Designing a minibinder against an actinomycete peptidoglycan domain protein

A phenylalanine on a helix, with tyrosines on either side of it in the sequence, marks the site addressed here on a peptidoglycan domain protein from Actinomycetes. Aromatic and charged residues in the surrounding loops complete the surface. All structures and binding outcomes below were computed, and no measured affinity supports them.

Target sequence: MANEHSGISRRKVLYTAAIGVPAVGALGLGANFAAASVAQPTLEADGWWGQQTTVQLQKFIFTLYAQELGKPTYGYEEGIIKFQPAIRKKENPGLGSGWDWAADDGTQGYDFTIYYLQRWLGVETDGLIGPNTIKALQTHYSITADGRLDGPSDTIKALQNELNQHVS

Starting binder sequence: QTIEEQFREVEREFHRAMYRFMDRGRIPGSPDAKEARRLLSRLEELAEESGSPRLKKIAAGNRNIVNFILD

Co-folded model of the target and the binder:
């Protein structure tokens, strides 16, 4: 089920899957690859979602949507994911530095990086990391979708490998 | 309550207003858009009052996201 579209076609969503991790049949054409060389990896694909992974995700996701909208990227690369419920830390040992854990005393917030990740994955865009978003990320990489990010996580390694194809 | 604590609470409310704007159809000039702009101005005021380079950078980042999403 797709979330509200930002005027993009289904094919643009499939394009993002083709670039760092071999997309399962979606755009075998992902070969506008005159990509003369794969750049030296910016991230170690170690399966731990720390601050550097977030920086690269922010570069990718906001550049992608800025290009789609015809706007300059706004440079949101803090490496911080804000206002997330602390229970998600316990549930997901693979989440490391750069996660800002709010108390569960009714002070939830929303994070724009998670919002746009959710839009990219085609799920509900509540700006909060959670099992449904994690299952969607796992499904995107053809990994068993148990809704948890282990420490280390094969899902996080796959994300890191994909980001290395985009932002280095 | 310190300036930094006030800033964090206002930033949380700013993010919530932006979420509502995006979830409710991104209607220009809506109450959520107006609230988000008002809260952003409050963040900028608190950042200046604090003198903190870190808070100023956060407020600038939030200004950029308003320009990106609301405009």
């Amino acid at each position: 089920m797709a979330n509200e579209h930002s005027g993009i076609s289904r094919r643009k969503v499939l394009y993002t899957a083709a670039i760092g991790v071999p997309a399962v049949g979606a755009l075998g054409l992902g070969a506008n690859f005159a990509a003369a060389s794969v750049a030296q990896p910016t991230l170690e694909a170690d399966g731990w979602w720390g601050q550097q992974t977030t920086v690269q995700l922010q570069k990718f996701i906001f550049t992608l949507y800025a290009q789609e909208l015809g706007k300059p990227t706004y440079g949101y690369e803090e490496g911080i994911i804000k206002f997330q419920p602390a229970i998600r830390k316990k549930e997901n040992p693979g989440l490391g530095s750069g996660w800002d854990w709010a108390a569960d005393d009714g002070t939830q917030g929303y994070d724009f990086t998670i919002y746009y990740l959710q839009r990219w994955l085609g799920v509900e865009t509540d700006g909060l990391i959670g099992p449904n978003t994690i299952k969607a990320l796992q499904t995107h990489y053809s990994i068993t979708a148990d809704g948890r990010l282990d420490g280390p996580s094969d899902t996080i390694k796959a994300l890191q490998n994909e980001l290395n194809q985009h932002v280095s | 309550q310190t300036i930094e604590e006030q800033f964090r609470e206002v930033e949380r409310e700013f993010h919530r207003a932006m979420y509502r704007f995006m979830d409710r159809g991104r209607i220009p000039g809506s109450p959520d858009a107006k609230e988000a702009r008002r809260l952003l101005s409050r963040l900028e005021e608190l950042a200046e009052e604090s003198g903190s380079p870190r808070l100023k950078k956060i407020a600038a980042g939030n200004r950029n996201i308003v320009n990106f999403i609301l405009d």

The 71-residue binder met the target mainly through helices 1 and 3. Helix 1 ran across target K82, F83, Y110 and that central phenylalanine, F112, while helix 3 reached toward target Y65, K71 and Y74. Each trial placed two mutations in the best binder so far, called the reference.

Trial 1. I58T + F68Y left predicted affinity about the same, and the reference was kept. Position 58 in helix 3 only grazed the target with either side chain. Binder F68, farther along that helix, had packed against target Y65, A66, L69 and K71, whereas tyrosine merely brushed the last two. The contacts do not explain why this loss cost nothing overall.

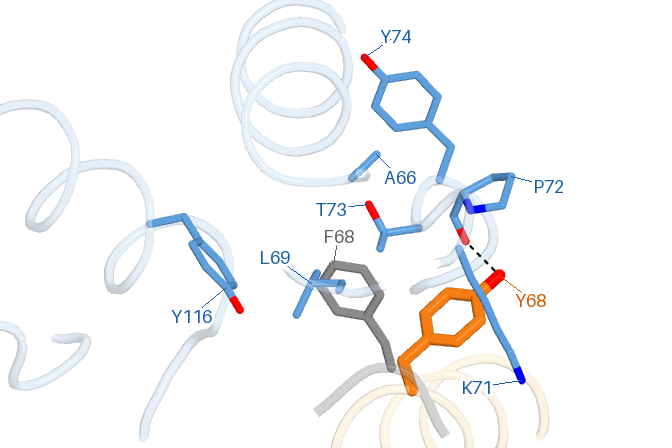
F68Y near target A66, L69 and K71, with the old side chain gray, the new one orange and target residues blue. Throughout, dashed lines are the polar contacts of just the one model drawn; only those that persist from model to model count as bonds in the text.

Trial 2. With Y19F + M22I, both in helix 1, predicted affinity rose, and the pair entered the reference. Binder Y19 had lain against target Y110 and D126. In a shifted pose, phenylalanine also reached D111, F112, Y115 and G127. Isoleucine at 22 retained the methionine's contact with target Y115 but not F112. Broader packing around the aromatic patch may have helped, although neither mutation was tested alone.

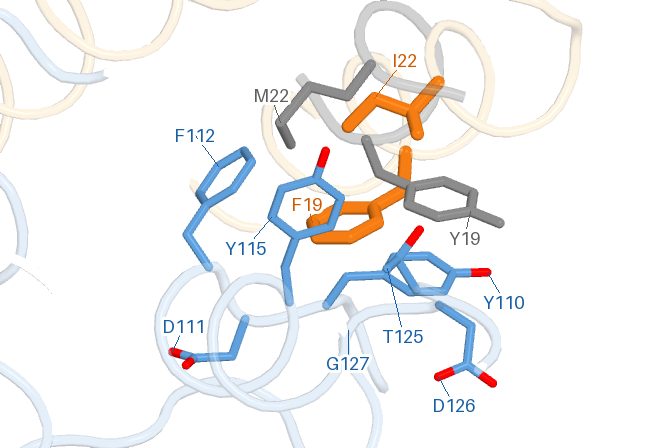
Y19F + M22I beside target Y110, F112, Y115 and D126.

Trial 3. R8S + N64S made the modelled interaction much weaker and was discarded. Binder R8 in helix 1 had packed on target F83 and formed a salt bridge with D100, while N64 in helix 3 had rested on target T73. The variant could not be placed reliably. Serine may have been too short to fill one or both sites.

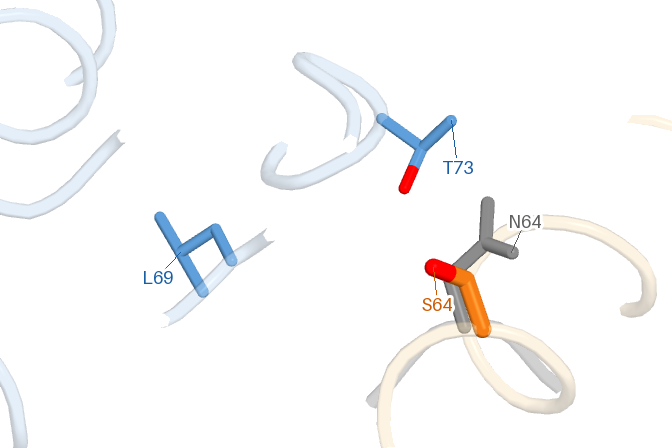
N64S near target L69 and T73, with the variant overlaid on the earlier pose.

Trial 4. Predicted affinity rose sharply with R8Y + I58K, which became the reference. Tyrosine at 8 still packed on target F83 but gave up the salt bridge to D100, so that bridge was dispensable here. Binder I58 had leaned on target E77. As the pose shifted, lysine formed a salt bridge with E78, despite lying near the positive K82. This new charge pairing plausibly contributed, but its share cannot be separated from the tyrosine's.

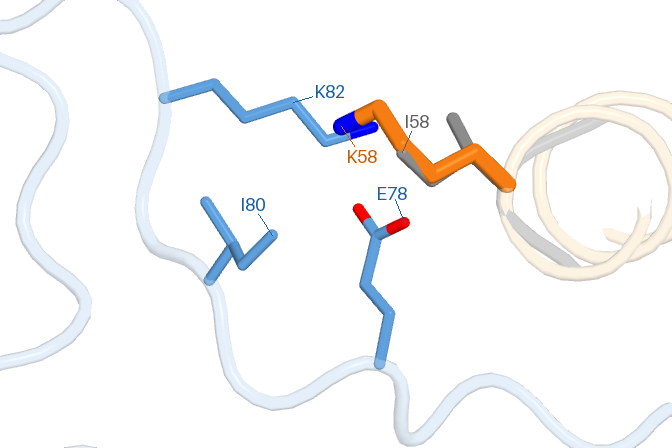
I58K among target E78, I80 and K82, with the old binder overlaid on the new pose.

Trial 5. F14L + D23K strengthened the modelled interaction and was carried forward. Leucine at 14 in helix 1 lost the phenylalanine's contact with target F112, and position 23 had no lasting target contact before or after. Elsewhere, binder F19, I22 and N64 gained packing on target D126, F112 and Y76, respectively. Any benefit was probably indirect, perhaps from a small resettling of the helices.

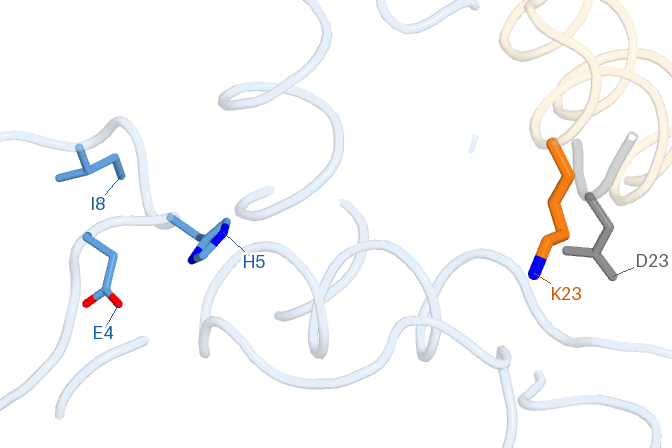
D23K with target E4, H5 and I8.

Trial 6. For M18W + I69E, predicted affinity fell steeply, so the reference stood. Binder M18 in helix 1 and I69 in helix 3 had both packed on target F112. Tryptophan extended to Y115 and Y116, while glutamate exchanged the F112 contact for a hydrogen bond to Y116. Binder I22 also lost F112. A charge beside this nonpolar patch, or crowding by the large ring, may have outweighed the added contacts.

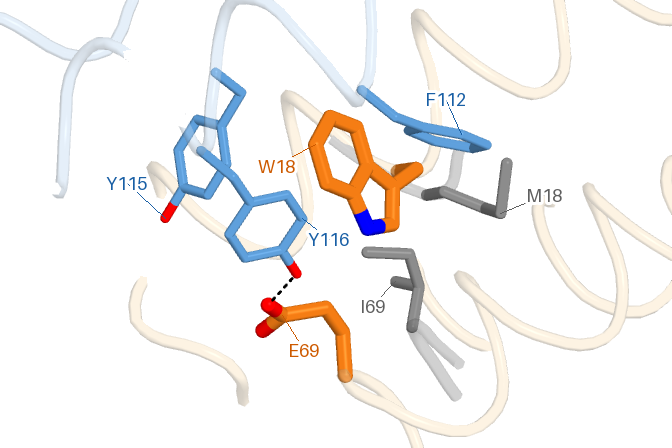
M18W + I69E against target F112, Y115 and Y116.

Trial 7. H15Y + R16K, in the middle of helix 1, brought no appreciable change in predicted affinity and was not retained. Like histidine, tyrosine packed on target K82, F83 and F112, but it hydrogen-bonded to K82 instead of the Y110 backbone. Lysine kept the arginine's packing on target Y110 without its bond to the Q108 backbone. Preserved packing apparently mattered more than these particular hydrogen bonds.

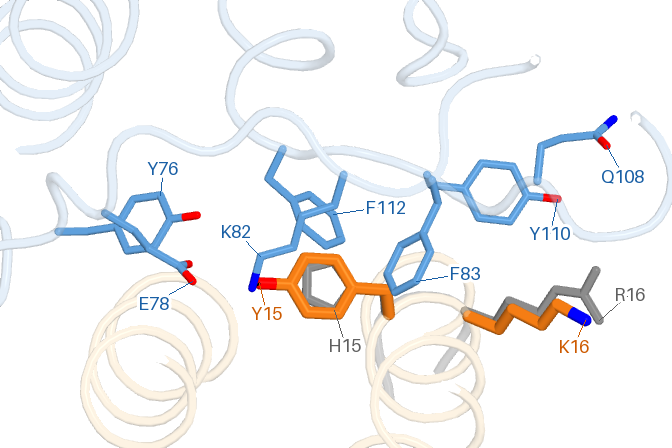
H15Y + R16K near target K82, F83, Q108, Y110 and F112.

Trial 8. The modelled interaction became far weaker with R16P + F68L, and both were dropped. Binder R16 had engaged target Q108 and Y110, and F68 had by now nestled among target F62, Y65, A66, K71, T73, Y74 and Y116. No dependable pose emerged. Proline tends to disrupt a helix, and leucine lacks a broad ring to fill that pocket, so either could have been responsible.

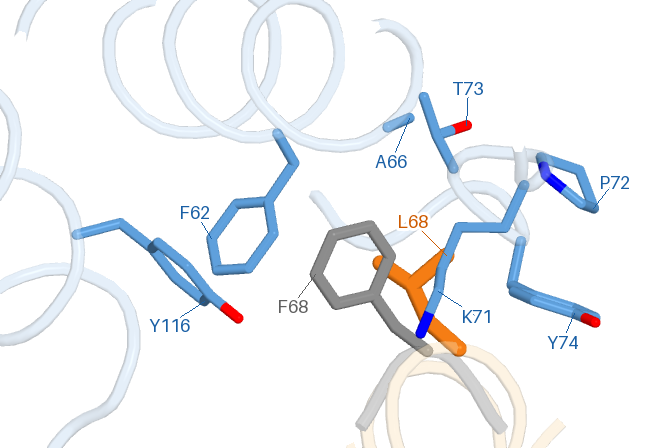
F68L near target F62, K71, Y74 and Y116, with the variant overlaid on the earlier pose.

Trial 9. Y8V + F19W held predicted affinity roughly level, leaving the reference unchanged. Valine only skimmed target F83, where tyrosine had packed. Tryptophan kept the phenylalanine's contacts with target Y110, F112, Y115 and D126 and added G127. Position 19 evidently had room for a larger ring, though a gain there could have masked a loss at 8.

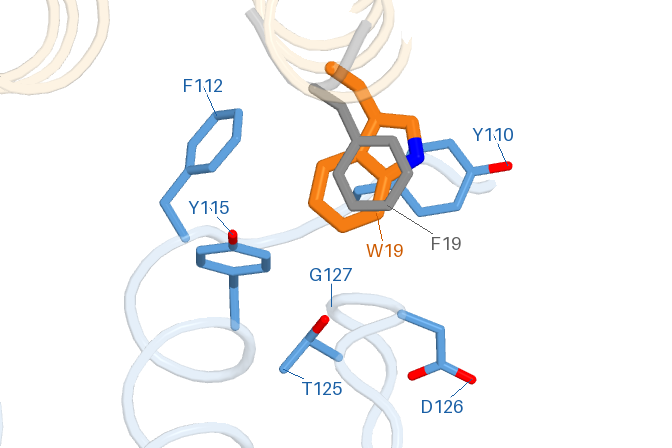
F19W beside target Y110, F112, Y115, D126 and G127.

Trial 10. N62Y + F68I, both in helix 3, caused a large fall in predicted affinity and was set aside. Tyrosine traded the asparagine's hydrogen bond to target K82 for packing on Y76. The pose moved, and isoleucine lay against target E68 and L69, outside the pocket that phenylalanine had filled. Together with trials 1 and 8, this suggested that binder position 68 prefers an aromatic ring.

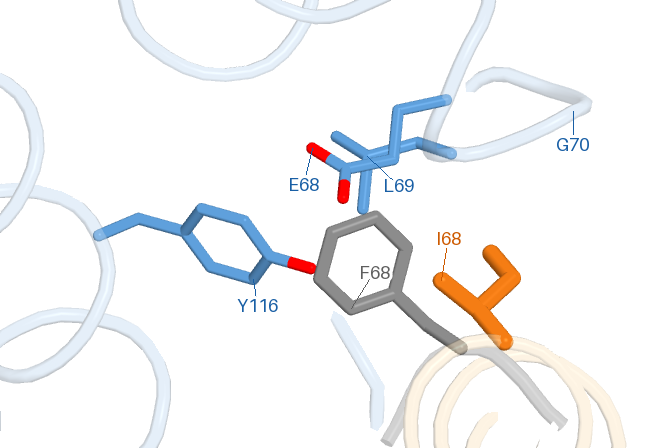
F68I near target E68, L69 and Y116, with the old binder overlaid on the new pose.

Trial 11. With I22H + D71Q, the modelled interaction weakened greatly, and the reference remained. Binder I22 had packed on target F112 and Y115. The binder's terminal D71 had packed on target Y74 and hydrogen-bonded to both Y74 and K71. Neither replacement held a stable contact, so the loss probably reflected loosening at one or both sites.

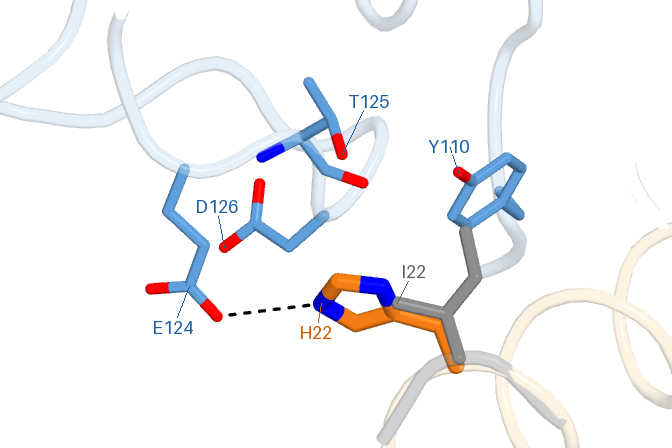
I22H near target Y110, T125 and D126, with the old binder overlaid on the new pose.

Trial 12. M18F + G61A lowered predicted affinity markedly and was not adopted. Phenylalanine packed on target F112, as methionine had. In helix 3, alanine pressed on target E78, which glycine had hardly reached, and binder N64 and F68 lost target Y76 and T73, respectively. Extra bulk at either position may have pushed the helix out of place.

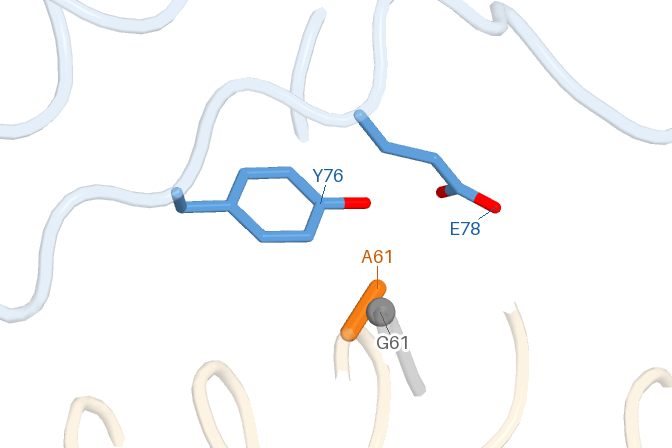
G61A beside target Y76 and E78.

Trial 13. R12L + F19Y raised predicted affinity and became the reference. Leucine at 12 in helix 1 kept the arginine's packing on target F83 and touched T107 in place of Q108. The restored tyrosine at 19 held target Y110, F112 and D126 but lost Y115. Leucine's nonpolar surface plausibly suited F83. Since gains had accompanied both directions of the swap at 19, its hydroxyl was probably not decisive.

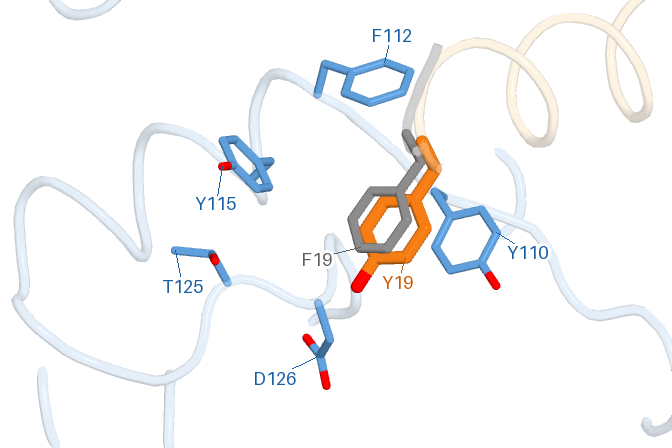
F19Y among target Y110, F112, Y115 and D126.

Trial 14. Predicted affinity dropped heavily with H15N + R16L, and the pair was rejected. Binder H15 had spanned target K82, F83 and F112 and bonded to the Y110 backbone, while R16 had engaged Q108 and Y110. The variant had no trustworthy pose. Compared with trial 7, it lacked both a ring at 15 and a long positive side chain at 16, and either might have mattered.

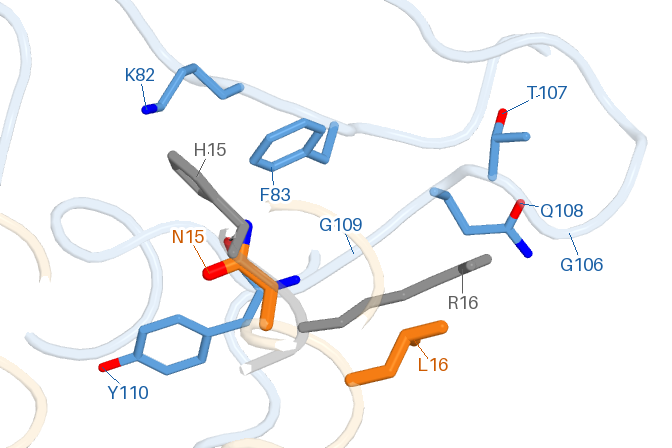
H15N + R16L near target K82, F83, Q108 and Y110.

Trial 15. E11R + I22D, both in helix 1, gave a far weaker modelled interaction and went no further. Glutamate at 11 had formed a salt bridge with target K82 while lying near the negative E78. Arginine reversed this, pairing with E78 but approaching the positive K82. Aspartate at 22 hydrogen-bonded to target Y110 and abandoned F112 and Y115. As in trial 11, a polar residue there seemed a poor substitute for hydrophobic packing.

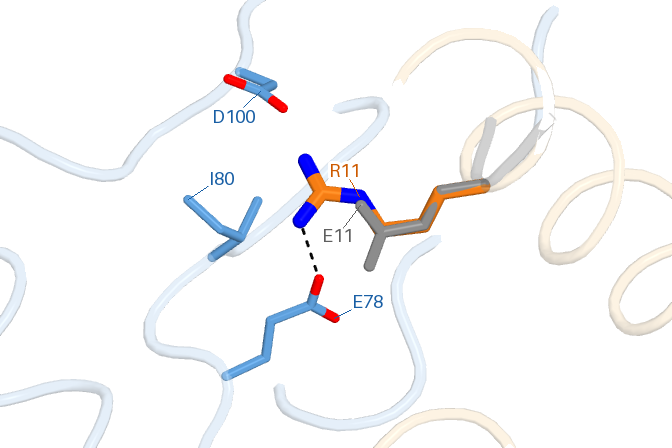
E11R near target E78, I80 and D100, with the old binder overlaid on the new pose.

Trial 16. L12A + R54H sent predicted affinity far down, and the reference was retained. Binder L12 had covered target F83 and T107, whereas R54 in helix 3 had no persistent target contact. The variant's placement was uncertain. Alanine's small size offered the simpler explanation, although an indirect effect of histidine could not be excluded.

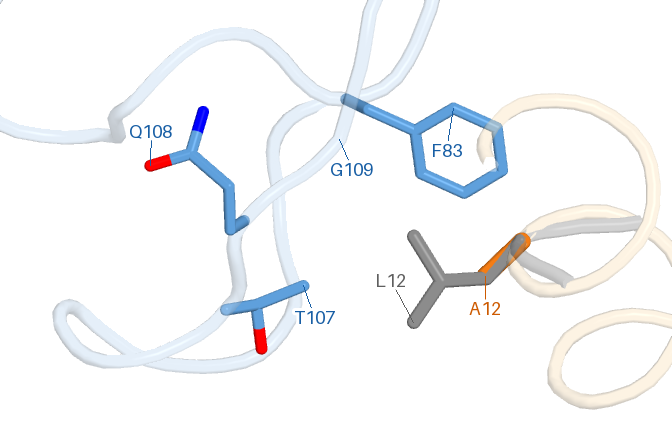
L12A near target F83 and T107, with the variant overlaid on the earlier pose.

Trial 17. After I65F + N67D in helix 3, the modelled interaction was much weaker, and neither mutation was kept. Binder I65 had fitted among target F62, Y76 and F112. In a shifted pose, phenylalanine met Y110 and F112 instead. Aspartate at 67 lost the asparagine's packing on target Y74, and binder Y19 and I22 lost F112 and Y115, respectively. The larger ring may have displaced the binder.

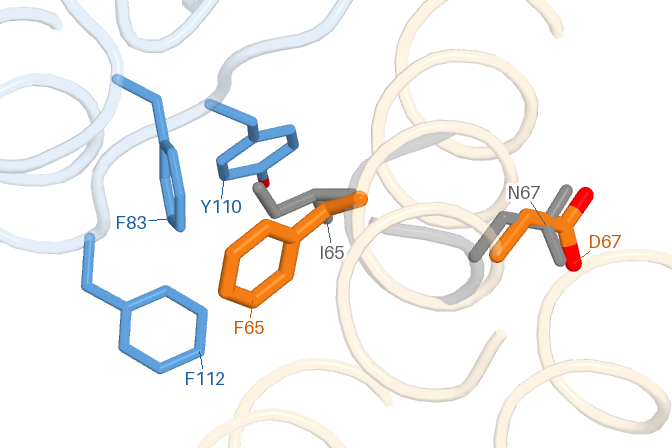
I65F near target F83, Y110 and F112, with the old binder overlaid on the new pose.

The best design was that of trial 13, carrying R8Y + R12L + F14L + M22I + D23K + I58K relative to the start. Its predicted affinity was far higher than the starting binder's, and its interface was modelled with confidence.

Final binder sequence: QTIEEQFYEVELELHRAMYRFIKRGRIPGSPDAKEARRLLSRLEELAEESGSPRLKKKAAGNRNIVNFILD

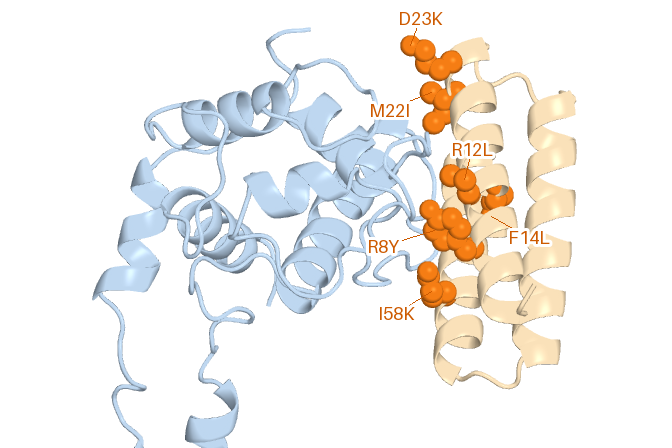
The final complex, with the target pale blue, the binder pale orange and side chains that differ from the start as orange spheres.

Because mutations came in pairs, the preferences at single positions remain inferences. The predictions favor surrounding target F112 with moderately sized hydrophobic side chains, as binder M18, I22, I65 and I69 did, flanked by rings at 15 and 19. They favor phenylalanine at binder 68, in the pocket lined by target F62, Y65, Y74 and Y116, with binder N64, N67 and D71 holding the loop around Y74. Target F83 appears best covered by binder Y8 and L12. Among charged residues, they favor a long positive side chain at 16, glutamate at 11 opposite target K82, and lysine at 58, which finally paired with target D100. They argue against polar or acidic residues at 22 and 69, added bulk at 18, 61 and 65, aliphatic residues at 68, proline within helix 1, and shrinking the side chains at 12 and 15.